User: The target is a carboxymuconolactone decarboxylase from Actinomycetota: MAHVTLLERPHGVIGRLAFAYSRRRFGRLVEPAMAAAHHRGVLVAMGALEAVAGAGWRRLDPGLRWLAIQLTSARIGCSWCLDYGYYESQQNEMDPAKIRDVANWRDSELYDERERAVLEYAELATATPVAVAGEVMSSLRRHLSEAEVVELASWVALENYRSRFNGGLGLKSQGFADECAVPVAAAVASGRR

The starting design is a 91-residue minibinder: SEAQRRENQMYSREAIEILTKAQAGVKKALELWAKAAELDFEAKMEKAGGGEDREKIRADYELEKRDVAEIAKTLSAEFDELFEVAEEFGQ

Predicted starting complex, target first:
Amino acid sequence: MAHVTLLERPHGVIGRLAFAYSRRRFGRLVEPAMAAAHHRGVLVAMGALEAVAGAGWRRLDPGLRWLAIQLTSARIGCSWCLDYGYYESQQNEMDPAKIRDVANWRDSELYDERERAVLEYAELATATPVAVAGEVMSSLRRHLSEAEVVELASWVALENYRSRFNGGLGLKSQGFADECAVPVAAAVASGRR
Amino acid sequence: SEAQRRENQMYSREAIEILTKAQAGVKKALELWAKAAELDFEAKMEKAGGGEDREKIRADYELEKRDVAEIAKTLSAEFDELFEVAEEFGQ
């Protein structure tokens, strides 16, 4: 149940563009856009950030990126983000088992040392207060360049933004994952321990 | 209706005008980024001591140039889609 009215009709020219673009790009009007459309500045800023990140944040291995994003979404509890993130990961040929088990990564045998370093970073960077210690960074640096570490930090921070915006406004899953052959596992939601 | 068609055509023209200005602004920002990267590269090369440092400085600059070019290409494609959407308002 959303905490603001989800606008189905756009306000003005920028709203019309955003809604039409949403339908074209995602196949449906996405709830984050319907919520953000109450505030033109937020709508424009979110759209611009997503476009620039998608275009320019290209150093980090996409597999590592999707693991970090999905874990971050799971720890925050954004159902919209989990749904869309699973869908996007499958469009990028990620192993569905790795995405489904990500919230249980500490106890799973699916992840190698590089993936575990990334997942540990994402978890501790999402903690309040932020809990990234020197040994976490040392572990990352064995596998990632400084540029890749900065990009990982940026993806995790962006997902914190997305997940807190969407979750804080009560936005719900829109069924993106249902279009995949492999459904999102309940373990992702139970990973909040 | 004819009134709705006129309103839709007005929104189409306004959207195209906004997108044109936004695209010009993005292009200018990318030009400034490219210039800043070039100036930084030149400054680092002037201070560089050895061949290994110079090779790294050049490699970093070439990678940044590729990044800016790819961003420009991707954002241009995004603007093309937005222009198509805007033109459809008037249909």

Where do they meet?

Expert: The binder's first helix lies against target Gly12, Val13, Arg16 and Leu17. Its second helix runs from target Arg58 and Arg59, across the small Ala51, Ala55 and Gly56, to Tyr21, Arg24 and Arg25. All structures and binding outcomes here are computed predictions, not measurements.

User: Does the binder variant Ile71→Trp + Phe89→Val lose affinity for the target?

Expert: No, predicted affinity is preserved. In the second helix, Trp71 trades isoleucine's contact with target Ala55 for Val52 and hydrogen bonds to the target's Gly56 backbone. Val89 only grazes the target, where phenylalanine rested against its Arg16 and Leu17. A gain may offset a loss, and neither mutation is kept.

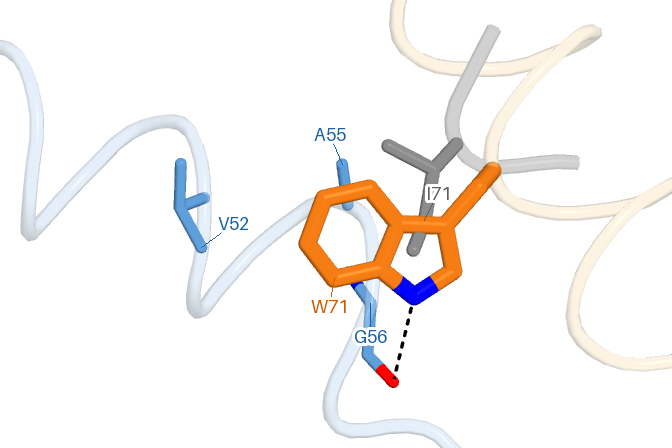
Ile71→Trp beside target Val52, Ala55 and Gly56, with the old side chain gray, the new one orange and target residues blue. These views use one predicted model apiece and draw its polar contacts as dashes; some don't hold up in repeat predictions, and the text doesn't count them.

User: Which way does Ile71→Thr shift affinity?

Expert: Upward; predicted affinity rises, making this the best design so far. Threonine keeps the contacts with target Ala55 and Gly56 and adds a hydrogen bond to the Ala55 backbone, while binder Thr74 gains one to target Arg58. Small target residues leave backbone accessible, which may suit a compact polar side chain.

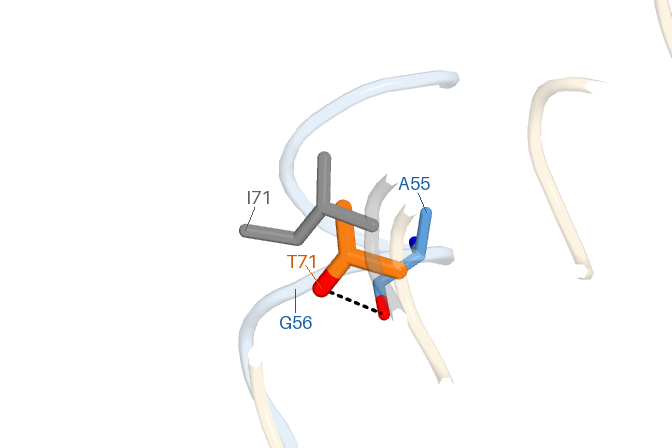
Ile71→Thr with target Ala55 and Gly56.

User: Can Glu81→Phe be regarded as beneficial?

Expert: No, it is predicted to be inconsequential. Glu81, in the second helix, already lies against target Tyr21 and Arg24. The ring also reaches target Arg25, but that brings no evident benefit, so glutamate stays.

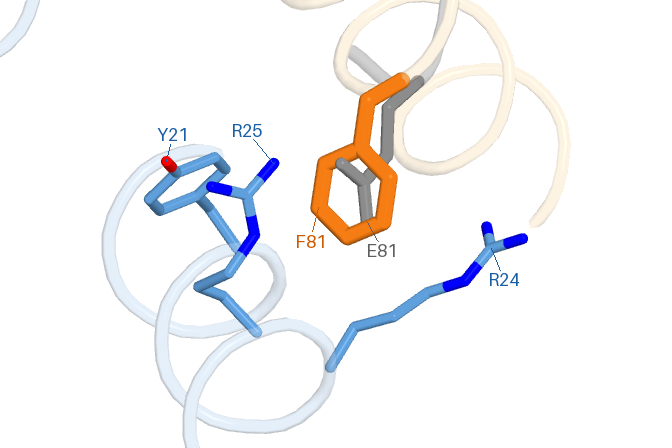
Glu81→Phe with target Tyr21, Arg24 and Arg25.

User: Is the Glu14→Asp variant a stronger binder than the best design so far?

Expert: No, it is modelled as equivalent and is not kept. Either acid only brushes target Val13 from the first helix, so shortening the side chain probably changes little.

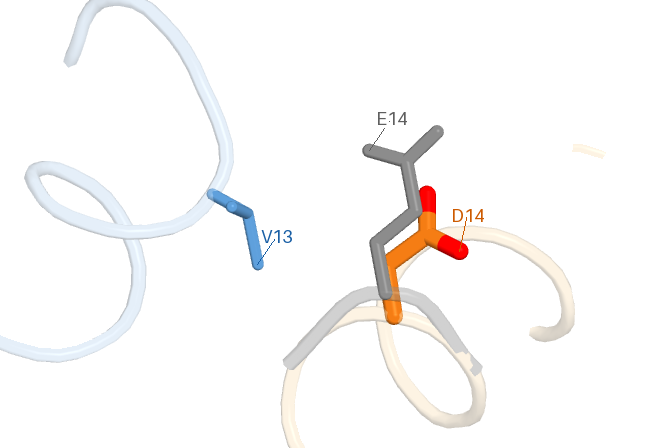
Glu14→Asp near target Val13.

User: Does Ile18→Gly + Thr74→Trp hold onto the target as well as before?

Expert: No, it is predicted to hold on far less well. Binder Ile18 lightly touches target Val13 and Ile14, while Thr74 meets target Ala55 and hydrogen bonds to Arg58. The variant has no reliable bound structure to compare. Glycine may destabilise the first helix, or tryptophan may crowd the interface.

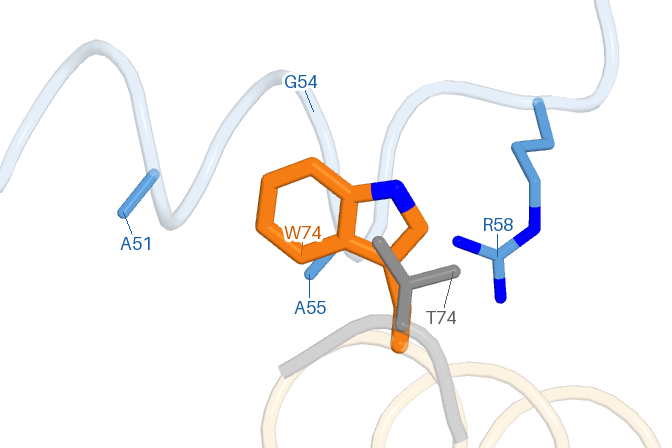
Thr74→Trp with target Ala51, Gly54, Ala55 and Arg58.

User: Does Asp67→Glu + Leu75→Phe favour or disfavour binding?

Expert: It disfavours predicted binding. In the second helix, Asp67 forms a salt bridge with target Arg59, and Leu75 sits against target Ala51 and Ala55. The new contacts are uncertain. A longer acid could misalign the charge pair, or a rigid ring could fit poorly over the alanines.

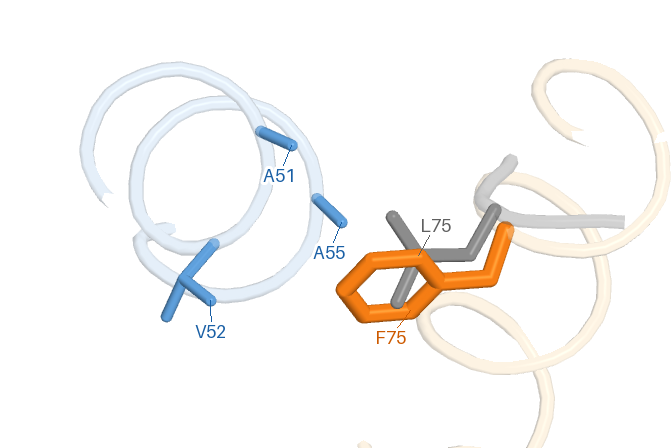
Leu75→Phe with target Ala51, Val52 and Ala55.

User: Does Tyr11→Thr + Leu75→Ser lose affinity?

Expert: Yes, computed affinity falls. Tyr11, in the first helix, covers target Gly12, Val13 and Arg16, and Leu75 covers the target's alanines. Smaller polar replacements plausibly bury less surface, but the variant cannot be placed with confidence, and neither mutation can be blamed alone.

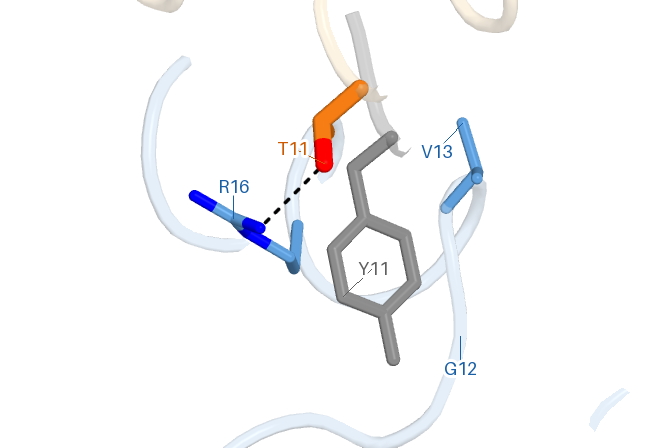
Tyr11→Thr with target Gly12, Val13 and Arg16.

User: Predict the direction in which Glu78→Leu shifts affinity.

Expert: Neither direction; expected affinity is unchanged. This second-helix position gives up a salt bridge with target Arg25 for nonpolar contact with target Tyr21, apparently an even exchange. The best design so far still carries only Ile71→Thr.

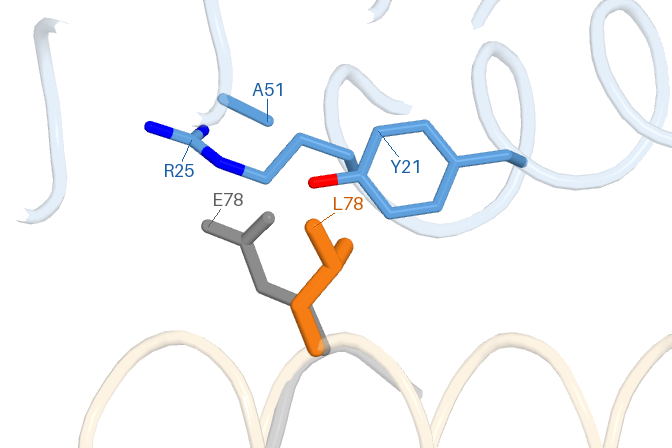
Glu78→Leu with target Tyr21, Arg25 and Ala51.

User: Is Thr71→Met beneficial for engaging the target?

Expert: No, it makes no appreciable predicted difference, and threonine stays. Methionine keeps the contacts with target Ala55 and Gly56 but loses the backbone hydrogen bond. That suggests the bond is dispensable and may not fully explain threonine's advantage over isoleucine.

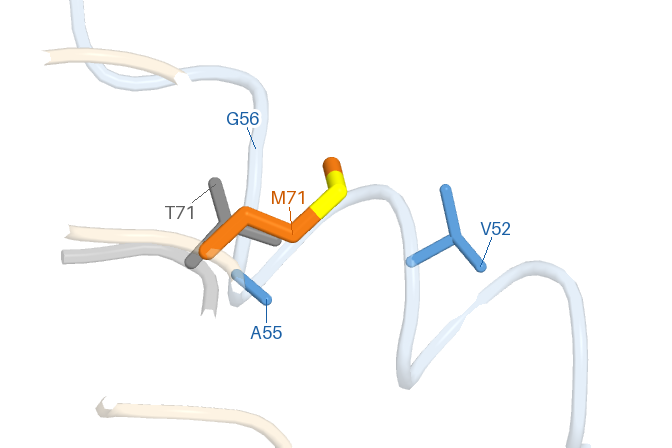
Thr71→Met with target Val52, Ala55 and Gly56.

User: Does Leu82→Tyr make a stronger binder?

Expert: No, its computed strength is equivalent, so leucine remains. Both side chains reach target Tyr21 from the second helix, and neighbouring binder Glu81 loses its contact with that ring. An aromatic residue seems to offer nothing extra here.

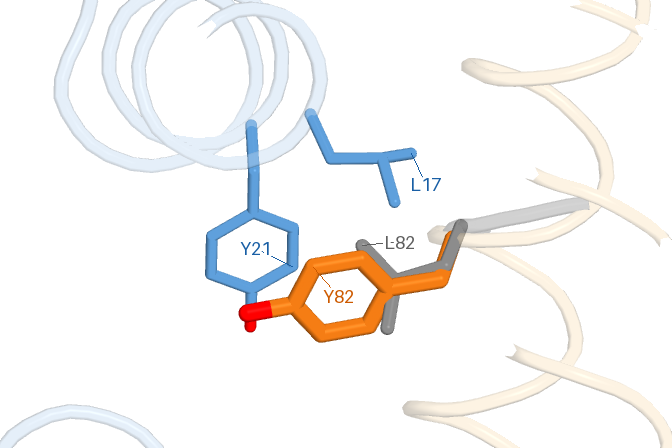
Leu82→Tyr with target Leu17 and Tyr21.

User: Does Thr74→Arg + Phe89→Met still hold onto the target as well?

Expert: Yes, and it is predicted to hold even better, so both join Thr71 in the best design so far. Threonine at 74 hydrogen bonds to target Arg58, whereas arginine bonds to the target's Ala55 backbone and lies along Arg58 despite their like charges. Met89 keeps phenylalanine's contacts with target Arg16 and Leu17. Elsewhere, binder Val85 gains contact with target Tyr21, while binder Glu70 and Leu75 lose their packing against target Arg58 and Ala51, respectively. The backbone bond or methionine's flexibility may help, but neither mutation is tested alone.

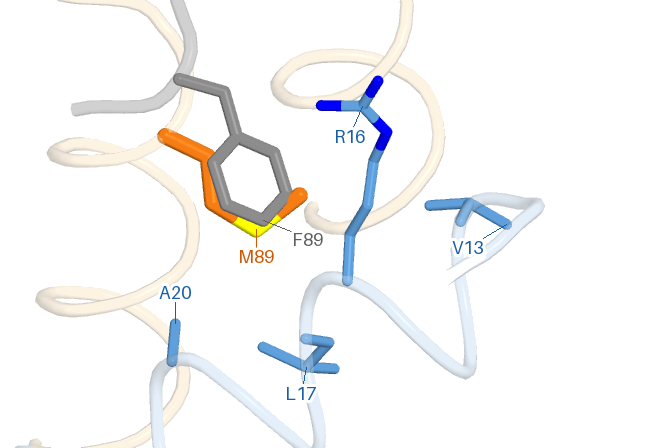
Phe89→Met with target Val13, Arg16, Leu17 and Ala20.

User: Comment on whether Glu7→Asp favours or disfavours binding.

Expert: It is predicted to do neither, and is not kept. Glu7, in the first helix, only just reaches target Arg16, and the shorter aspartate has no lasting target contact. Binder Leu75 regains target Ala51, with no evident net benefit.

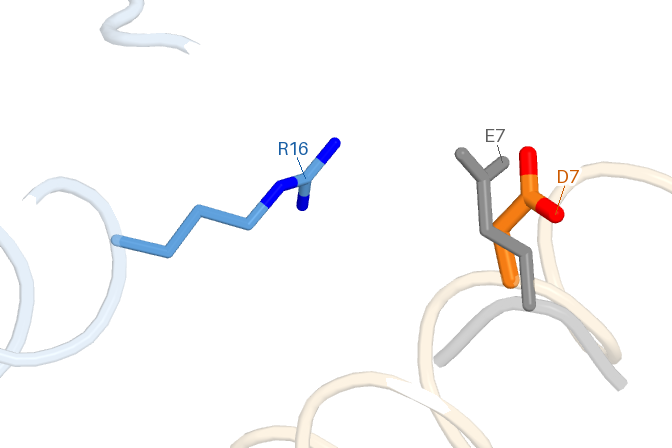
Glu7→Asp near target Arg16.

User: Does Arg74→Met + Ala86→Leu cost affinity?

Expert: Yes, the predicted loss is large, and no dependable bound arrangement emerges. Methionine's side chain cannot donate Arg74's hydrogen bond to the target's Ala55 backbone. Ala86, in the second helix, skims target Leu17 and may lack room to grow. Either could be responsible.

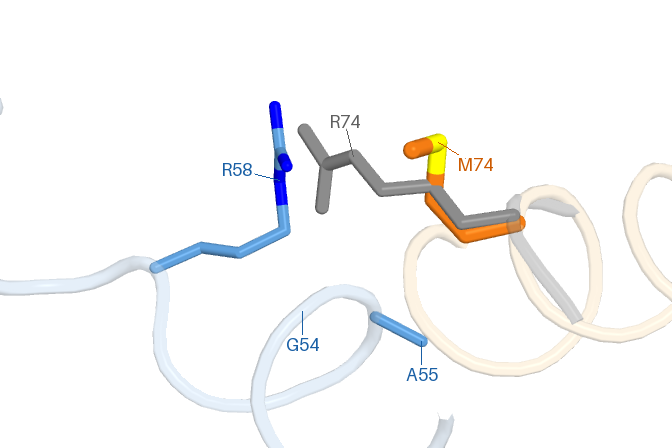
Arg74→Met with target Gly54, Ala55 and Arg58.

User: Which way does Ala15→Tyr + Val85→Tyr move affinity?

Expert: Downward; modelled affinity drops sharply. Binder Ala15 sits just within reach of target Val13, while Val85, on the second helix, nestles among target Leu17, Ala20, Tyr21 and Arg24. Large rings may overfill these spaces, though their placement is too uncertain to tell.

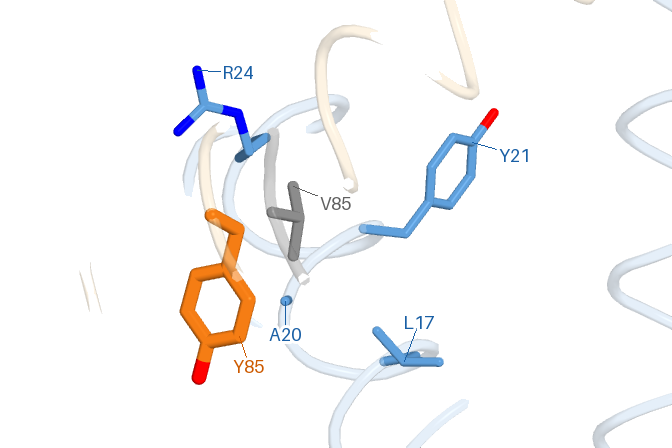
Val85→Tyr with target Leu17, Ala20, Tyr21 and Arg24.

User: Can Glu70→Gly + Glu78→Leu be regarded as beneficial?

Expert: Yes, the pair benefits predicted binding, and both are kept. Position 70, in the second helix, hardly meets target Ala55 before or after. Leu78 replaces a hydrogen bond to target Tyr21 with nonpolar contacts to both Tyr21 and Ala51, and binder Leu75 also regains target Ala51. Since Glu78→Leu alone is neutral in the earlier design, the gain may come from Gly70, from the pairing, or from the presence of Arg74 and Met89.

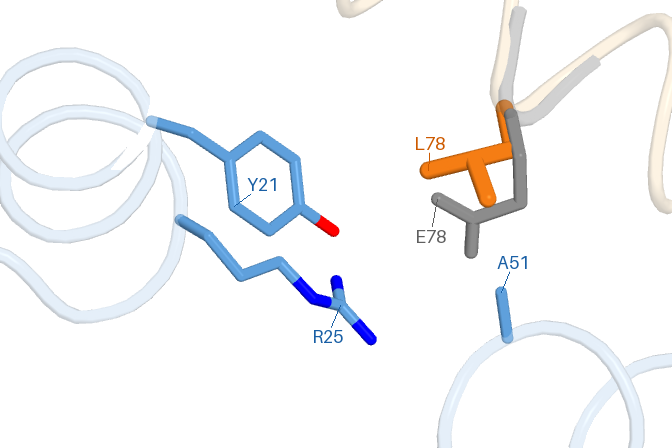
Glu78→Leu beside target Tyr21, Arg25 and Ala51.

User: Which design is best overall?

Expert: The one carrying Glu70→Gly + Ile71→Thr + Thr74→Arg + Glu78→Leu + Phe89→Met. It is predicted to bind far better than the start, with a confidently modelled interface. Its sequence is: SEAQRRENQMYSREAIEILTKAQAGVKKALELWAKAAELDFEAKMEKAGGGEDREKIRADYELEKRDVAGTAKRLSALFDELFEVAEEMGQ

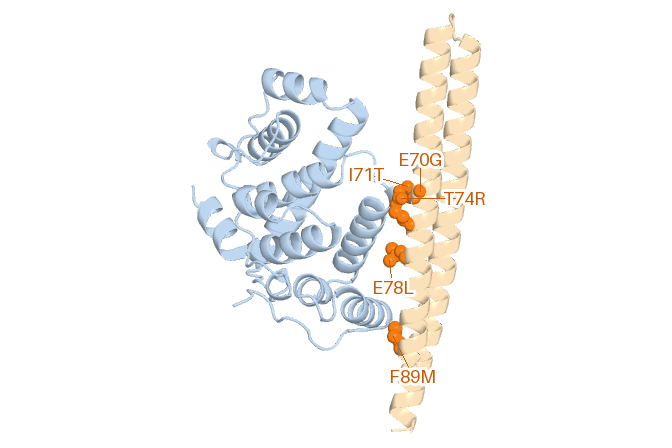
The final complex, with the target pale blue, the binder pale orange and side chains that differ from the start as orange spheres.

User: What does this target want from a binder?

Expert: The predictions favour a closely fitting nonpolar centre with charged edges. Binder Leu75, Leu78, Leu82, Val85 and Met89 cover the surface from target Ala55 and Ala51 through Tyr21 to Leu17, while binder Tyr11 lays its ring over target Gly12, Val13 and Arg16. Near target Ala55, they favour threonine or methionine at binder position 71, and an arginine that reaches the backbone at 74, tested together with Met89. At the edges, binder Asp67 pairs with target Arg59, and binder Glu84 and Glu88 with target Arg24.

Aromatic rings at binder positions 81 and 82 add no predicted affinity, nor do shorter acids at 7 and 14. The predictions argue against added bulk at 15, 85 and 86, glycine at 18, tryptophan or methionine at 74, and replacing Tyr11, Asp67 or Leu75, although each of these warnings rests on paired mutations.